Refining a nanobody against a TetR family regulator

The target is a TetR family transcriptional regulator from Junduvirus, possibly a single domain of the protein. The binding site spans helical surfaces and a polar loop that carries two aspartates.

Target sequence: MTPVSYTNLNKLLLIRDIQDIAKTYINDDRSCRWIWKNKIADVYHIGYVTFMNYISVPSINAKIDEAIAKRESLNTKFKY

Starting nanobody (VHH): EVQLVESGGGLVQAGGSLRLSCVASGITDFRHSLAWYRQPPGNERDWVATISVRRTDYADSVKGRFTVSRDNAKNTLYLQMNSLEPEDTATYYCWDFQSDIWGQGTLVTVSS

The two are predicted to dock like this:
Amino acid sequence: MTPVSYTNLNKLLLIRDIQDIAKTYINDDRSCRWIWKNKIADVYHIGYVTFMNYISVPSINAKIDEAIAKRESLNTKFKY
Amino acid sequence: EVQLVESGGGLVQAGGSLRLSCVASGITDFRHSLAWYRQPPGNERDWVATISVRRTDYADSVKGRFTVSRDNAKNTLYLQMNSLEPEDTATYYCWDFQSDIWGQGTLVTVSS
């Protein structure tokens, strides 16, 4: 087990931000590649494959809540 | 409401071919961006391919081997998989970007 629970949380928060942006630009005429190129790539510096994997992560808020709970559990574990 | 149902999965030998189908219901105009994802055993879902009105896009690992297409008359998305490798073993899902609806998945097992 790595002590990177904080790093995982930061990644999940980033993923949620990207999902929220993608949802803002969803319509019948815009492709996922258009959204990535015009709204994501220059701001977040991620490639198209990473973008496609991020926008499809299910239950992002539940995953964030789980990561917060894990971080709190680790902090409690080191209290004697 | 949009519903997606995948089919066509099964066991295939390495080097073989398989065609997956994703039948969409509740869509009258198939202009949505649709995608295939796959989830290898014990791993996260990974993007495979996307089809929109004007373009198709593929993950590097499947370029030249997989082809995505659609038949608007049947409201069906296809994934033609050629030159299959054991690392292509996964549950394959279709996903509609606009509605954020997933299918239930269809299992593909590629034996060596």

Residues are numbered sequentially along each chain, without an antibody numbering scheme. Every structure and outcome described here was computed, and none was measured.

In the starting model, the nanobody's framework residues Y37, W47, W95 and W102 (W95 at the base of CDR3) lay against the target's helical stretch from Y48 to S56. CDR2 faced target S31 and R33, while CDR3 reached target I26 and its neighbors. Each variant was made from, and compared with, the best design so far, called the incumbent. Mutations always refer to the nanobody.

R55->H/D57->G, in CDR2, was computed to be strongly unfavorable. Both original residues had packed against target R33, and D57 also formed a salt bridge with it and touched target Y48. Glycine can do neither, but the variant had no reliable pose, so the cause remained uncertain.

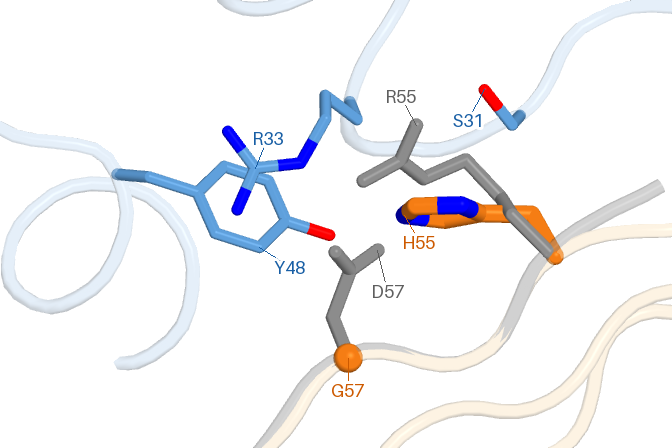
R55->H/D57->G overlaid on the earlier pose near target S31, R33 and Y48, with old side chains gray, new ones orange and target residues blue. Each close-up shows one of several predicted models, with close polar atoms joined by dashes; the text follows the consensus of the predictions, so the two can differ.

D100->Q, in CDR3, outperformed the starting design in silico and became the incumbent. The aspartate had made no consistent contact, and the glutamine only grazed target I55. Removing a charge near a hydrophobic side chain may have helped, though so light a contact explains little.

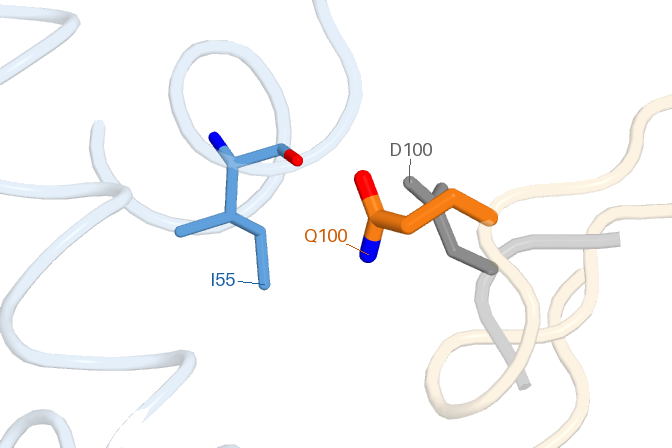
D100->Q beside target I55.

V53->K, in CDR2, left predicted affinity essentially unchanged and was not kept. Lysine formed a salt bridge with target D29, where valine had no stable contact. Exposed ion pairs often barely repay the cost of shedding water.

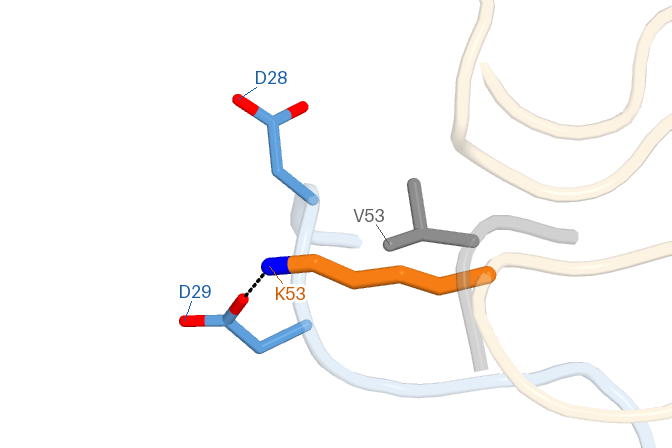
V53->K near target D28 and D29.

S33->Y/D57->A was much less likely to bind, by the model. In CDR1, tyrosine replaced a marginal serine contact with packing on target I26 and S31 and hydrogen bonds to the loop backbone. Alanine, however, lost all of D57's contacts, and nanobody R55 came off target R33. These losses plausibly outweighed the gains.

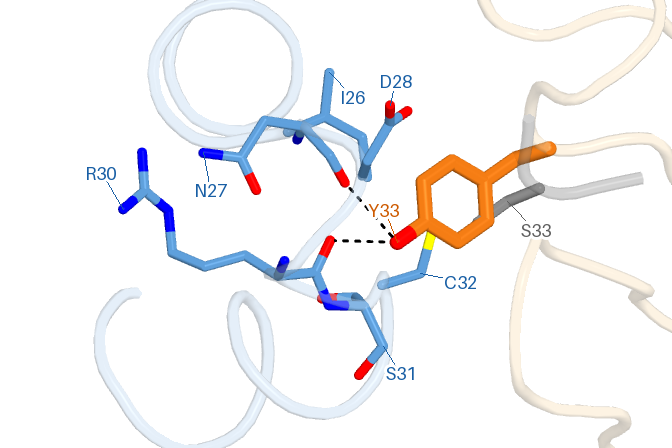
S33->Y against target I26, N27, D28, R30, S31 and C32.

D57->H alone gave a far lower predicted affinity. Histidine still packed on target R33, but the salt bridge and the contact with target Y48 disappeared, as did nanobody R55's packing on R33. Mere contact with this arginine was apparently no substitute for a negative charge.

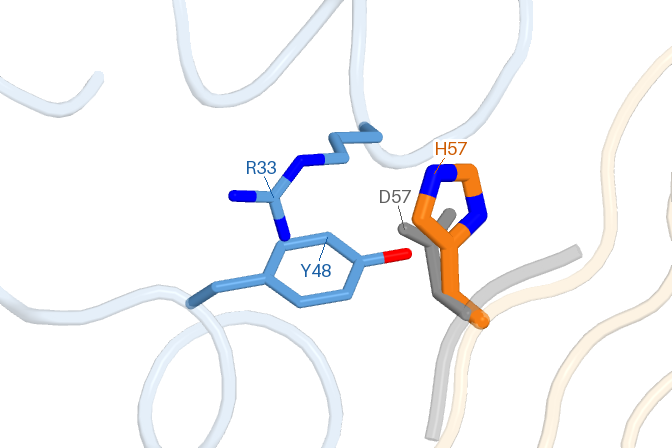
D57->H near target R33 and Y48.

R31->P, in CDR1, made no appreciable difference in silico and was set aside. The arginine had only brushed target D29, so there was probably little to lose. Proline made no lasting contact, and nanobody Q98 slipped off target I26.

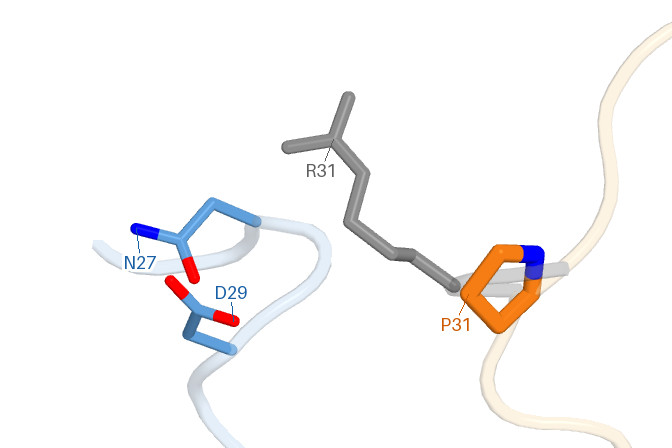
R31->P near target N27 and D29.

Q100->K underperformed the incumbent by a wide margin in silico. Lysine grazed target I55, as glutamine had, and also target Q19. These faint contacts do not explain the drop, although with the earlier aspartate result they hint that this position prefers no charge.

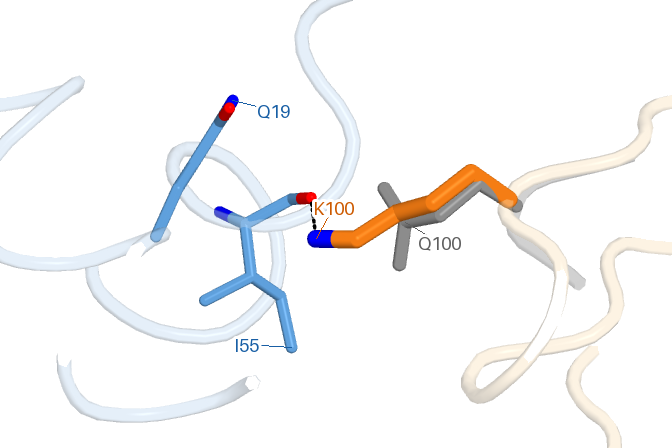
Q100->K near target Q19 and I55.

R54->Y/F97->R was computed to be highly unfavorable. In the incumbent, R54 of CDR2 paired with target D29, and F97 of CDR3 sat among target A22, I26, C32, I35 and I55. Placing a charge in that hydrophobic patch is likely costly, but no dependable pose emerged to help separate the two mutations.

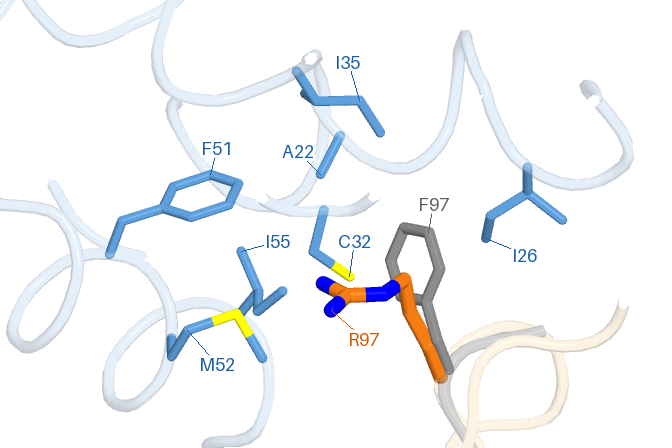
F97->R overlaid on the earlier pose, among target A22, I26, C32, I35, F51, M52 and I55.

With R55->S/F97->N, predicted affinity was again far lower, and the model could not place the nanobody with confidence. Serine is too short to reproduce R55's packing on target S31 and R33, and polar asparagine is a poor match for the hydrophobic patch. Either could have been responsible.

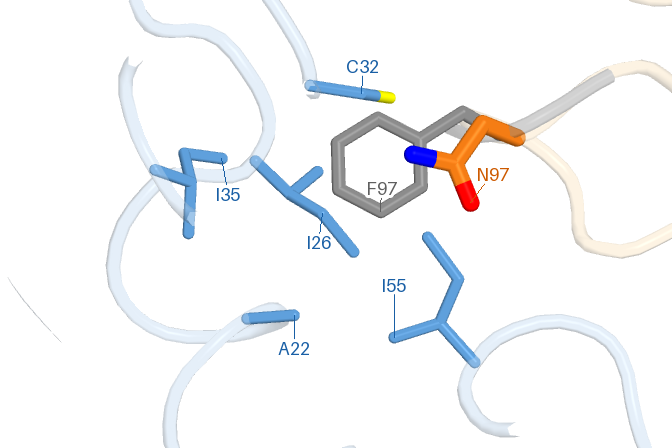
F97->N overlaid on the earlier pose, near target A22, I26, C32, I35 and I55.

F97->L/Q98->N, in CDR3, underperformed in silico. Leucine held on to target I26 and C32 but lost A22, I35 and I55, while asparagine packed on I26 as glutamine had. Reduced hydrophobic contact or the shorter reach at position 98 may have contributed.

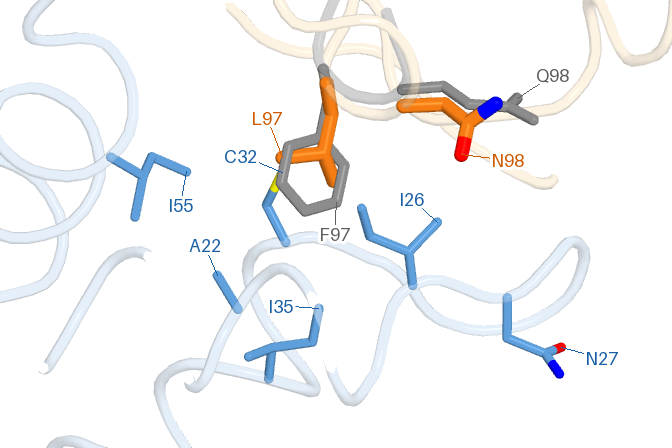
F97->L/Q98->N near target A22, I26, N27, C32, I35 and I55.

V53->K/F97->I was more likely to bind, by the model, and became the incumbent. Lysine again paired with target D29, while isoleucine kept only target C32 from phenylalanine's contacts. Nanobody Y37 lost its hydrogen bond to target S56, and D57 its packing on target R33. Since V53->K alone had been neutral, the gain probably involved isoleucine or the combination, but the contacts do not show why.

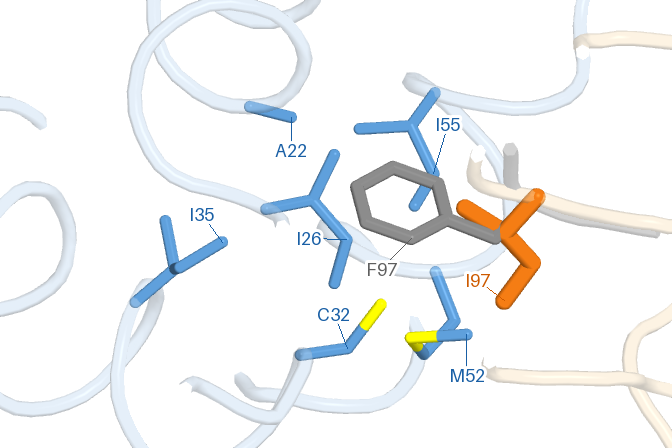
F97->I near target A22, I26, C32, I35, M52 and I55.

D57->R/Q98->K was computed to be very unfavorable. Arginine packed on target R33 and Y48, but turned a salt bridge into a likely repulsion between positive charges. Lysine formed a salt bridge with target D28, which nanobody R31 had engaged in the incumbent and now released.

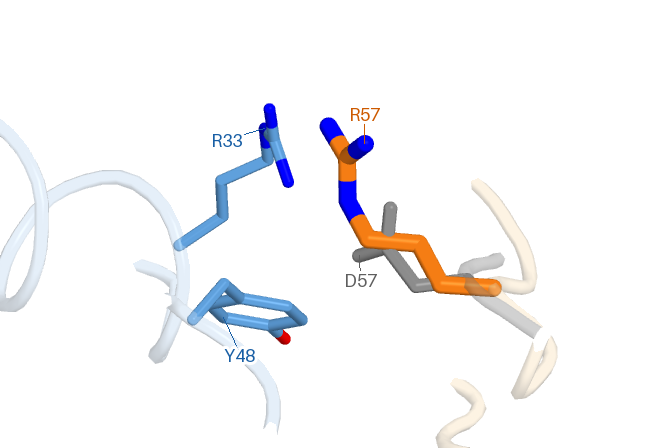
D57->R near target R33 and Y48.

Q98->K on its own lowered predicted affinity, though less severely. Glutamine had packed on target I26 and N27 and hydrogen-bonded to D28. Lysine exchanged all this for a salt bridge with D28, and nanobody R31 again lost its own, suggesting competition for one carboxylate. The comparison implies that D57->R added to the previous variant's loss.

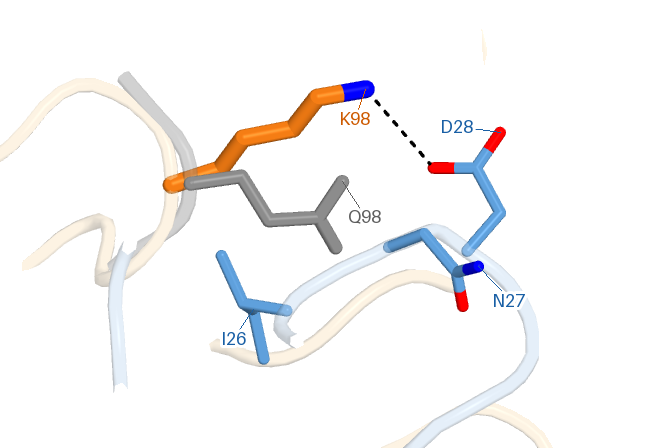
Q98->K near target I26, N27 and D28.

S52->T/R55->G, in CDR2, fell far below the incumbent in silico. Threonine lost serine's faint contact with target S31, and glycine gave up R55's packing on target R33. Nanobody R31 also left target D28. Relieving the like-charge pairing of R55 and R33 evidently did not compensate.

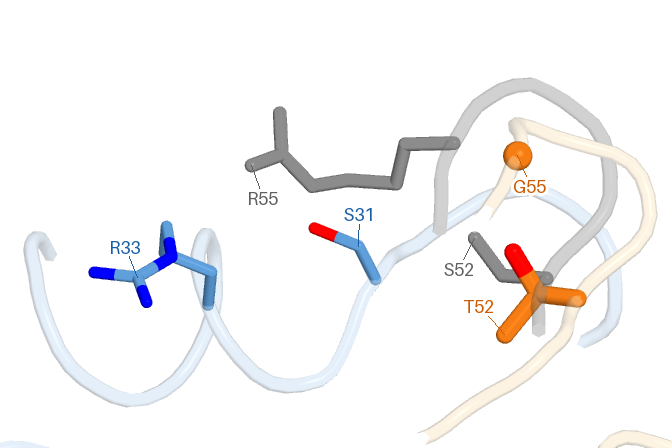
S52->T/R55->G near target S31 and R33.

R31->F/D57->G was far less likely to bind, by the model. Phenylalanine scarcely reached target D28, and glycine made no contact with target R33. Two salt bridges were thus removed together, and their costs could not be separated.

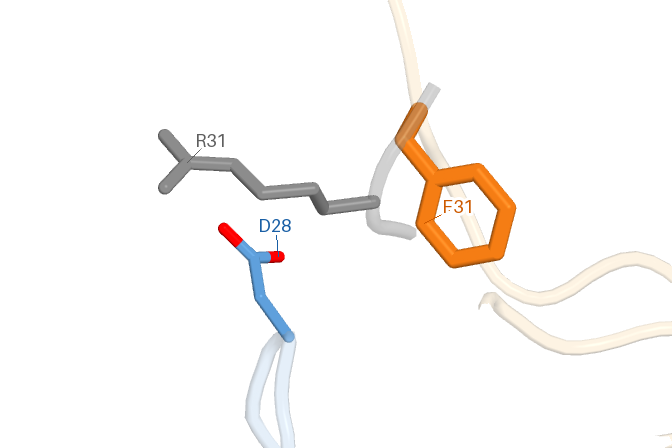
R31->F beside target D28.

S33->N/T50->V raised predicted affinity and became the incumbent. Asparagine packed on target I26 and hydrogen-bonded to the backbone of N27 and R30, where serine had only grazed I26. In CDR2, valine firmed up threonine's light contact with target M52, a natural partner for a nonpolar side chain. Nanobody S52 settled on target S31 and D57 gained a hydrogen bond to target Y48, although I97 left target C32. Either mutation, or both, could account for the gain.

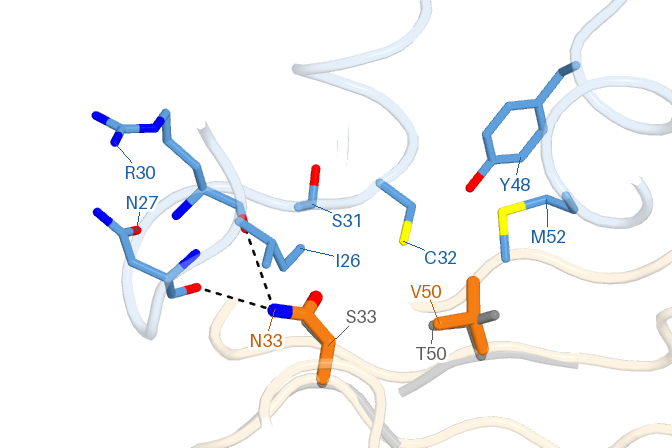
S33->N/T50->V near target I26, N27, R30, S31, C32, Y48 and M52.

S52->Q/D57->K was computed to be strongly unfavorable. Glutamine kept the contact with target S31 and added a hydrogen bond to the backbone of target D28. Lysine, however, put a positive charge beside target R33, and nanobody R55 lost its packing there. The charge reversal was the likelier cause.

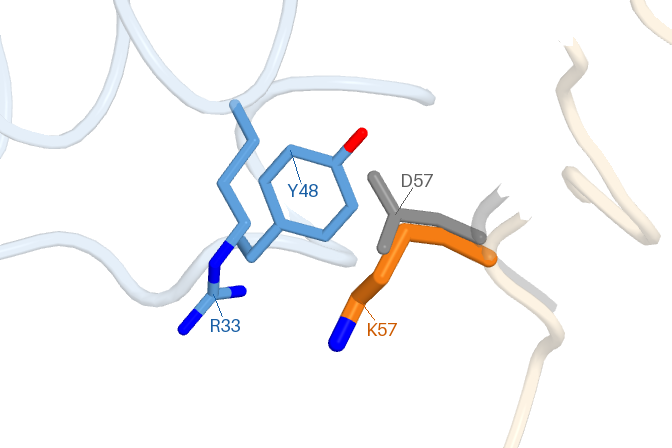
D57->K near target R33 and Y48.

For K53->I/D57->L, predicted affinity was much lower. Both new side chains still packed against the old partners, isoleucine on target D29 and leucine on target R33 and Y48. Both salt bridges and the hydrogen bond to Y48 were gone, suggesting that nonpolar contact could not replace them.

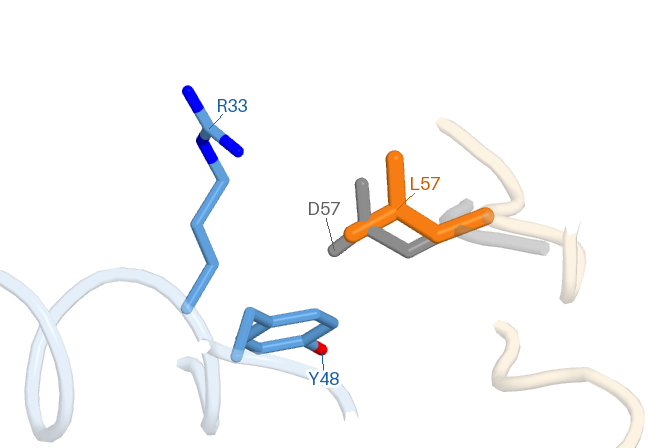
D57->L near target R33 and Y48.

R54->Q/R55->K performed about as well as the incumbent in silico and was not adopted. Glutamine lost R54's hydrogen bond to the backbone of target D29. Lysine stayed near target R33 without arginine's packing on it or on S31. Those contacts therefore seemed dispensable in this setting.

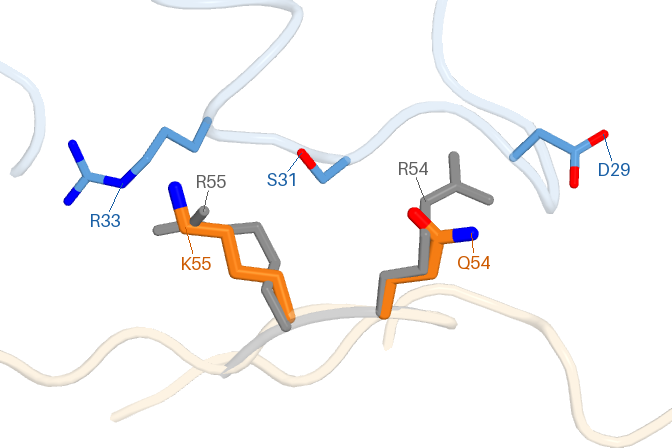
R54->Q/R55->K near target D29, S31 and R33.

The best design overall carried S33->N/T50->V/V53->K/F97->I/D100->Q. It had a confidently modelled interface and was computed to be far more favorable than the start.

Final nanobody: EVQLVESGGGLVQAGGSLRLSCVASGITDFRHNLAWYRQPPGNERDWVAVISKRRTDYADSVKGRFTVSRDNAKNTLYLQMNSLEPEDTATYYCWDIQSQIWGQGTLVTVSS

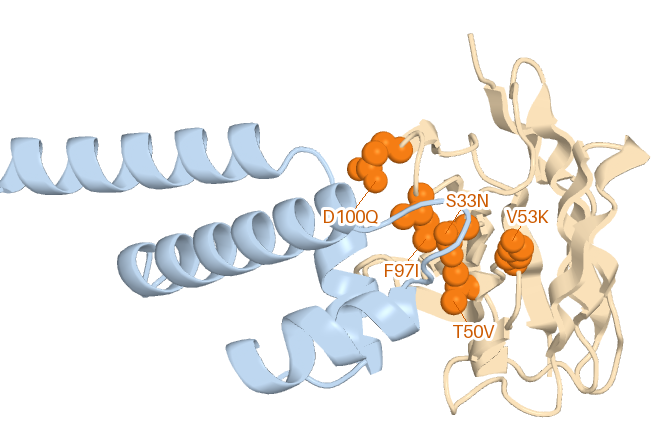
The final complex, with the target pale blue, the nanobody pale orange and side chains that differ from the start shown as orange spheres.

The predictions most clearly favor aspartate at nanobody position 57, paired with target R33 and hydrogen-bonded to Y48. Every variant replacing it fared much worse, though only histidine was tested alone. Along the target loop, they favor N33 bonding to the backbone, Q98 against I26, N27 and D28, and R31 and K53 paired with D28 and D29, although K53 did not help by itself. V50 and the aromatic residues Y37, W47, W95 and W102 cover the target helix around M52, but those aromatics were never varied.

Elsewhere, the predictions favor neutral glutamine at nanobody position 100, a long basic side chain at 55 and a hydrophobic one at 97, with the last two inferred only from paired mutations. Isoleucine at 97 was carried forward despite having no steady contact in the final model. The changes to avoid are loss or reversal of the charge at 57, lysine at 98 or 100, and probably polar residues at 97. A new salt bridge was not in itself a predicted gain, particularly when it displaced an existing one.